User: Which surface of the flagellar protein FlgN from Spirochaetota does this 86-residue minibinder cover?

Target, possibly one domain of the protein: MSEKIAKLFKLIEEELELYQDLYFNEFDKGCLLFCHRLESFNERNEISRKIINALDVKIKEKRAIVDEFAKEFDDPDINIEKILKRVAEKRVEEYYRLRHNLESILKALSSLNEKNKVLLDTTYSVSKAILEGLTSSESLYTDKGSIKDNSYSTVSYNI

Starting binder: MSNLSSEEKEIIKAKKEILNYLLPFFKTLLQFAKGQREIFELFLSNDETPDEEKESAKNRIKKTDKRIEELEELIAESKKELAELS

Reply: It covers a helical face with an aromatic patch at one end (Tyr23, Phe27, Phe34) and a charged patch at the other (Glu13, Arg91, Glu94). The binder's first helix spans both, while its loop and second helix meet the charged end. All structures and binding changes here are computed predictions, not laboratory measurements.

User: What do Y21L, E38D and P50A do?

Reply: They are predicted to weaken binding. Binder Tyr21 lies against target Phe27, Gly30, Cys31 and Leu119, whereas leucine reaches only Phe27. That loss is the likeliest cause, since binder positions 38 and 50 only graze the target to begin with.

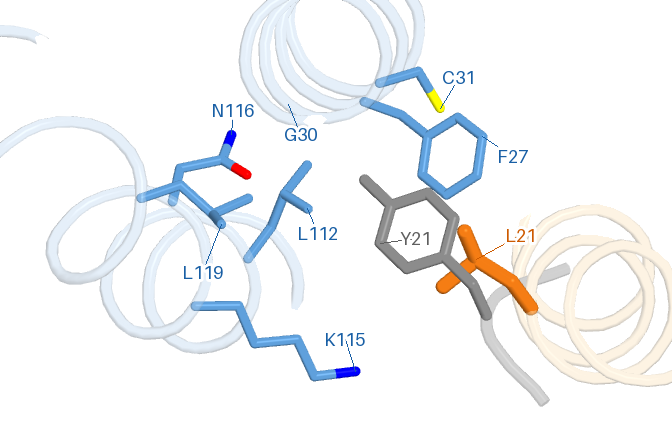
Y21L near target Phe27, Cys31 and Leu119, with the old side chain gray, the new one orange and target residues blue. Dashes in these pictures mark polar contacts in a single prediction; a bond that most other predictions lack is treated as absent in the text.

User: What about Y21I, F43T and E53R?

Reply: Predicted binding is much weaker than at the start, with no reliable placement of the binder. The edits remove two interface rings and turn the salt-bridge partner of target Arg91 positive, any of which could hurt.

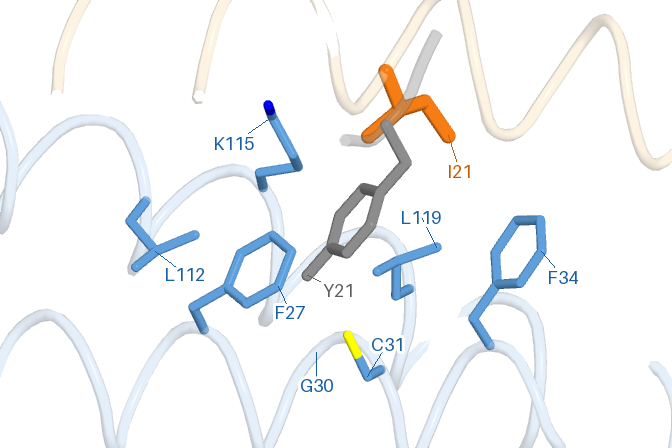
Y21I overlaid on the earlier pose, beside target Phe27, Cys31 and Phe34.

User: And E17H, F25Y and G35L?

Reply: These first-helix edits are predicted to weaken binding greatly, leaving the pose uncertain. Binder Gly35 sits close enough to target Asn101 for a backbone hydrogen bond, so leucine may crowd it, though the other edits could also disturb the aromatic patch.

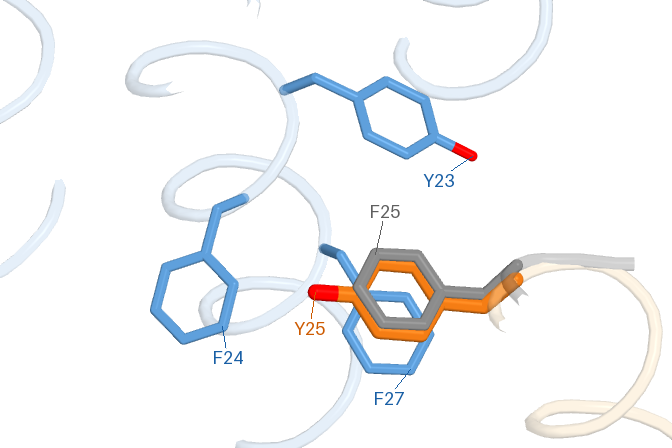
F25Y beside target Tyr23, Phe24 and Phe27.

User: How do G35S, Q36M and E38G fare?

Reply: Predicted binding is far weaker, and no dependable complex emerges. Binder Gln36 and Glu38 hardly meet the target, so their contacts explain little. Glycine at 38 might destabilize the first helix.

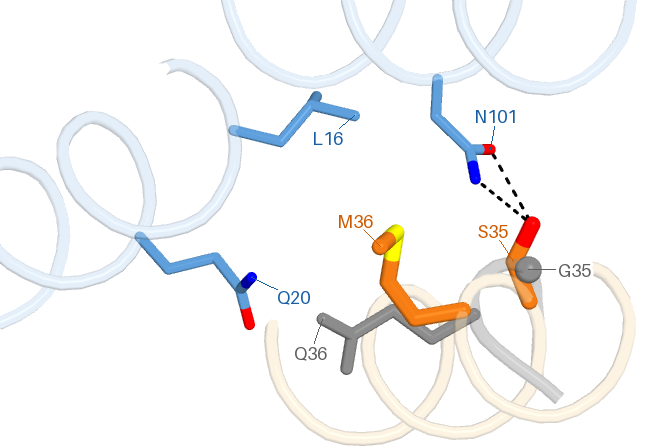
Q36M and G35S near target Leu16, Gln20 and Asn101.

User: What happens with F25P and F43Y?

Reply: Predicted binding is about unchanged, so the start remains the best design so far. Binder Pro25 still touches target Tyr23 and Phe27, and Tyr43 adds a hydrogen bond to target Glu13. Proline tends to strain helices, so a gain and a cost may cancel.

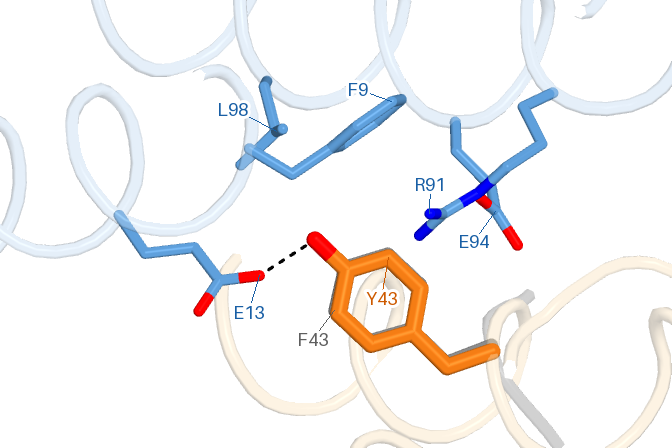
F43Y among target Phe9, Glu13 and Glu94.

User: And I39A, L42M and T49D?

Reply: This design is predicted to weaken binding sharply and has no trustworthy pose. Alanine probably cannot fill the space binder Ile39 occupies against target Arg97, Leu98 and Asn101. Aspartate in the loop may also repel target Glu94, to which binder Thr49 hydrogen-bonds.

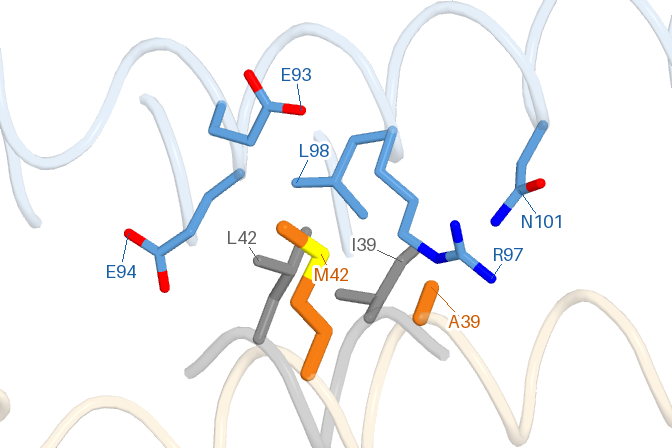
L42M and I39A near target Glu94, Arg97 and Leu98.

User: What about E17Q, L22F and L42K?

Reply: Predicted binding is much weaker, and the binder's position is unresolved. Its Leu22 rests on target Phe27, and its Leu42 on target Glu93, Glu94 and Arg97. Extra bulk at the first site or charge at the second may spoil the fit.

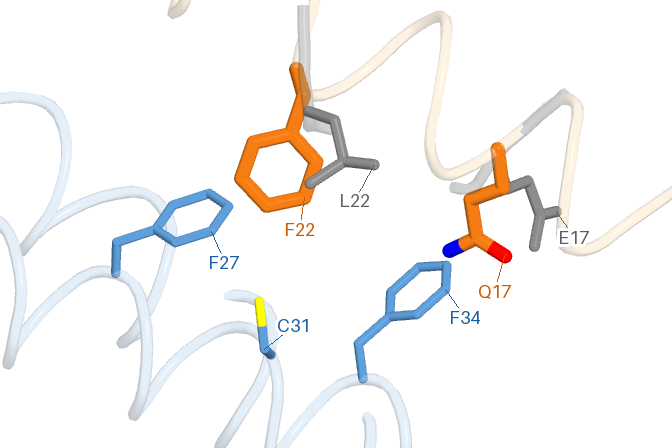
L22F and E17Q overlaid on the earlier pose, near target Phe27, Cys31 and Phe34.

User: What do F25N and G35S do?

Reply: They are predicted to strengthen binding greatly, and both carry forward in the best design so far. Binder Asn25 hydrogen-bonds to target Tyr23, where phenylalanine only packs. The smaller side chain may let the helix settle closer: binder Phe26 and Leu29 now reach target Phe27, and binder Tyr21 reaches target Leu112. Binder Ser35 loses the backbone bond to target Asn101, but its own effect is not isolated.

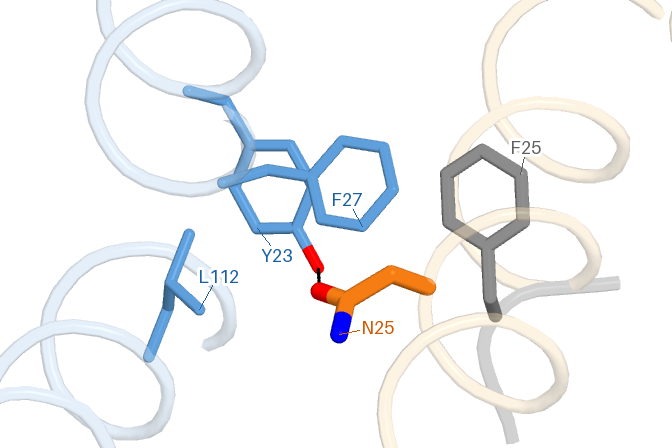
F25N beside target Tyr23, Phe27 and Leu112.

User: From there, what about N25Y and R60K?

Reply: Predicted binding becomes far weaker. Binder Tyr25 touches target Phe24 but gives up the hydrogen bond to target Tyr23, and its neighbors' newly gained packing disappears. Binder Lys60 keeps the salt bridges to target Glu13 and Glu17, which points to bulk at 25 as the problem.

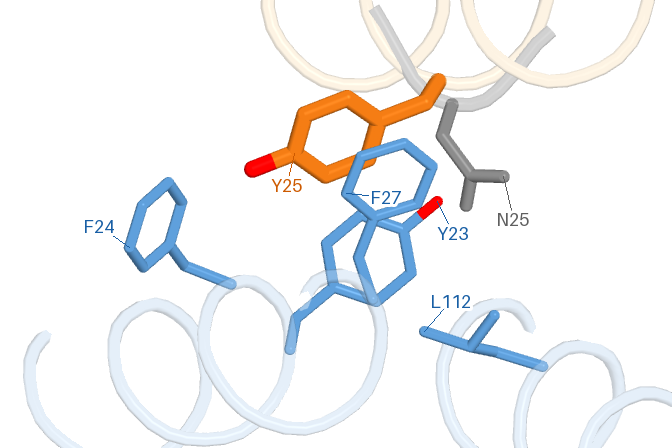
N25Y beside target Tyr23, Phe24 and Phe27.

User: And E17D with L42K?

Reply: The pair is predicted to weaken binding severely, with no credible pose. Binder Leu42 lies against target Glu93 and Glu94, perhaps using their nonpolar stems in a way lysine cannot. However, both designs with Lys42 also alter binder Glu17, near target Phe34.

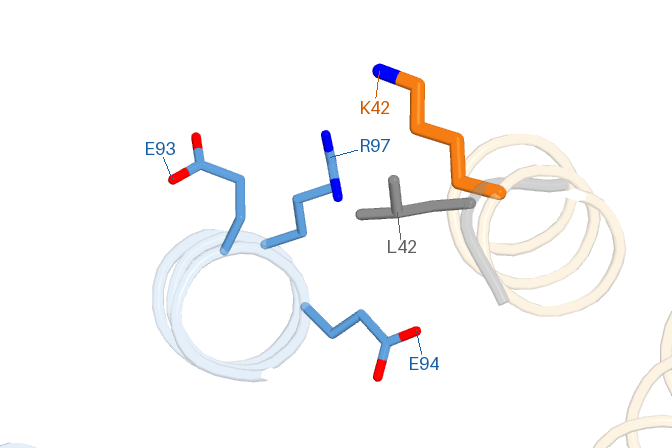
L42K near target Glu93, Glu94 and Arg97.

User: How about A14I and F43D?

Reply: Predicted binding is much weaker, without a settled complex. Binder Ala14 has no lasting target contact, so suspicion falls on Asp43, which replaces a ring with a negative charge beside target Glu13 and Glu94.

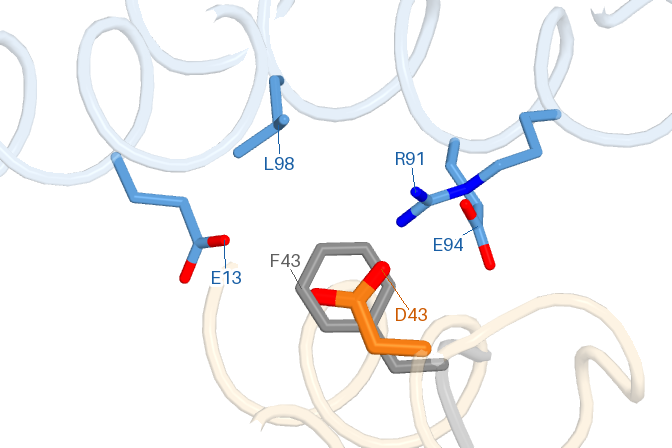
F43D overlaid on the earlier pose, among target Glu13, Arg91 and Glu94.

User: What comes of L22M, F26Y and S56R?

Reply: Predicted binding is stronger, and all three join the best design so far. Binder Met22 and Tyr26 maintain the packing against target Phe27. On the second helix, Arg56 reaches what serine does not, lying along target Lys10 and forming a salt bridge with target Glu13. That plausibly helps, though the edits share the credit.

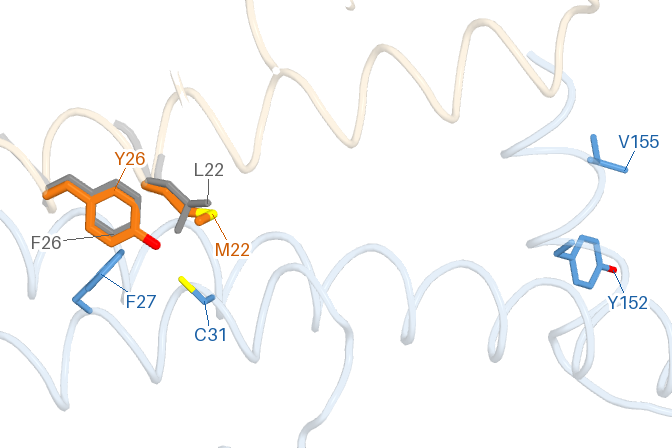
L22M and F26Y with target Phe27, Cys31, Tyr152 and Val155.

User: What about N46R and T49Y in the loop?

Reply: They are predicted to weaken binding. Binder Arg46 forms a salt bridge with target Glu94 but loses asparagine's hydrogen bonds to that residue and to the backbone of target Lys90. Binder Tyr49 keeps its bond to Glu94 and touches target Arg91. The first helix loses some packing, suggesting that the larger side chains displace it.

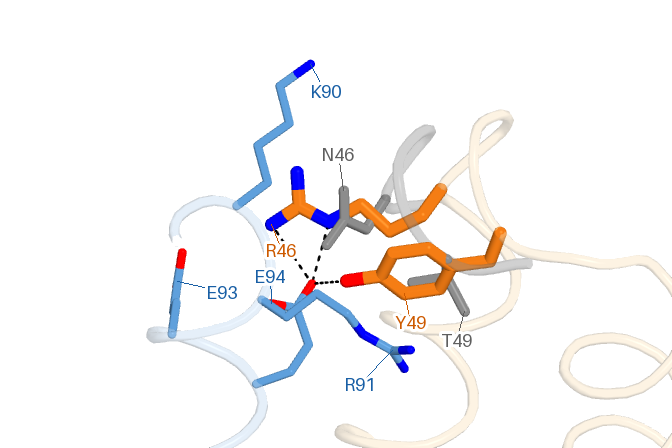
N46R and T49Y near target Lys90, Arg91 and Glu94.

User: And M22L with F43L?

Reply: Predicted binding is far weaker, and the binder cannot be placed reliably. Leucine at binder position 22 is tolerated in earlier designs, so the likelier cause is losing the Phe43 ring against target Phe9, Glu13 and Glu94. Hydrophobicity alone seems insufficient there.

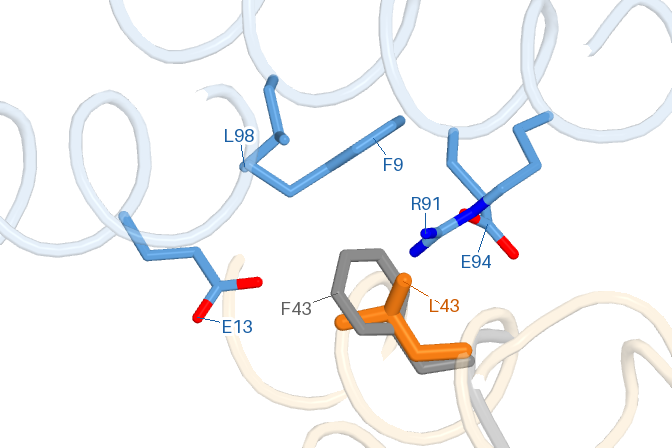
F43L among target Phe9, Glu13 and Glu94.

User: What do F43Y and R67L do?

Reply: Together they are predicted to strengthen binding, giving a new best design so far. Binder Tyr43 keeps a ring in place and hydrogen-bonds to target Glu13. On the second helix, Leu67 trades arginine's hydrogen bond to target Gln20 for nonpolar contact with target Phe24. F43Y brings no net gain alongside F25P, so either edit could matter here.

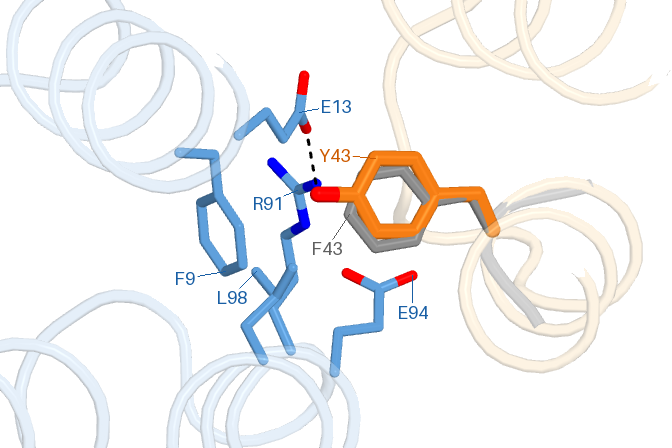
F43Y near target Glu13, Arg91, Glu94 and Leu98.

User: How do Y26L, L29W and F40K fare?

Reply: Predicted binding is much weaker. Binder Leu26 still meets target Phe27, but Trp29 no longer does, and binder Phe32 shifts away from target Leu16 and Gln20. Tryptophan may be too large. Binder Lys40 replaces packing against target Glu13 with a salt bridge, which does not rescue the design.

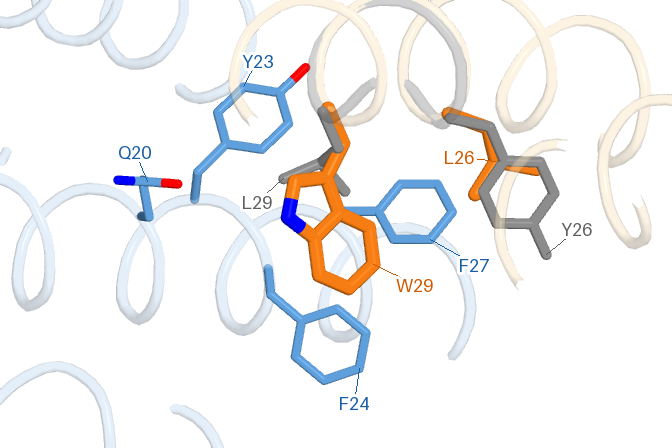
L29W and Y26L beside target Tyr23, Phe24 and Phe27.

User: And A33P with E53K?

Reply: These are predicted to weaken binding greatly, leaving no convincing pose. Proline may kink the first helix. Binder Lys53 might suit nearby target Glu13, but it would face target Arg91 with a like charge in place of a salt bridge.

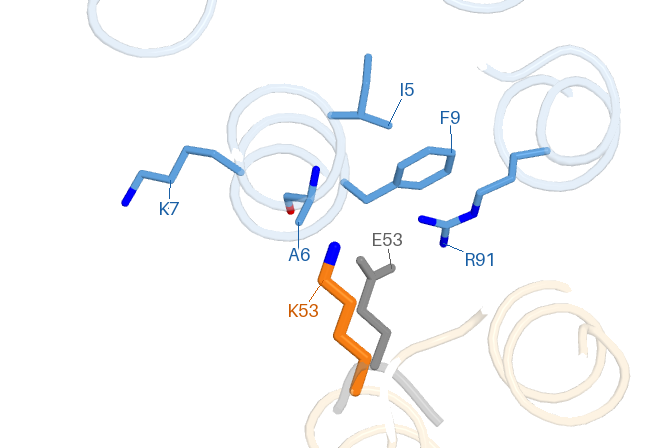
E53K overlaid on the earlier pose, near target Ala6, Phe9 and Arg91.

User: Which design is best overall?

Reply: The one carrying L22M, F25N, F26Y, G35S, F43Y, S56R and R67L. Its predicted binding is far stronger than the starting binder's, and its interface is modelled with confidence.

Final binder: MSNLSSEEKEIIKAKKEILNYMLPNYKTLLQFAKSQREIFELYLSNDETPDEEKERAKNRIKKTDKLIEELEELIAESKKELAELS

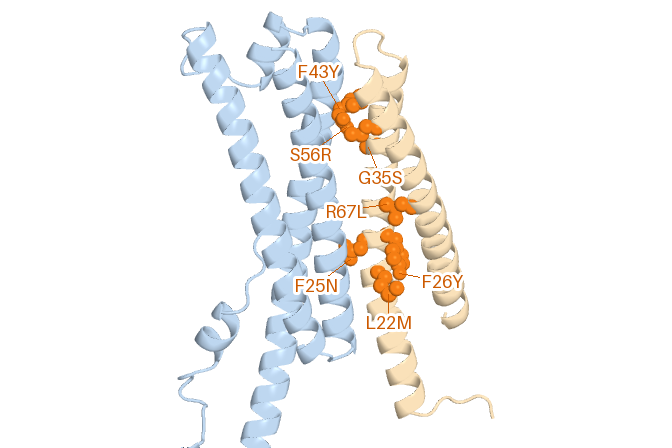
The final complex, with the target pale blue, the binder pale orange and side chains that differ from the start as orange spheres.

User: What does this target want from a binder?

Reply: Since the edits come in groups, each preference is an inference. At the aromatic end, the predictions favor a broad ring at binder position 21 and a compact asparagine at 25 that hydrogen-bonds to target Tyr23. Around them, binder Met22, Tyr26, Leu29 and Leu67 provide nonpolar surface for target Phe27 and Phe24. Binder Phe32, Ile39 and Leu42 continue that packing along the helix.

At the charged end, the predictions favor phenylalanine or tyrosine at binder position 43, small hydrogen-bonding residues at 46 and 49 for target Glu94, glutamate at 53 for target Arg91, and arginine at 56 for target Glu13. In the binder, they disfavor losing the rings at 21 or 43, tyrosine at 25, added bulk at 29 or in the loop, leucine at 35, alanine at 39, and positive charge at 42 or 53.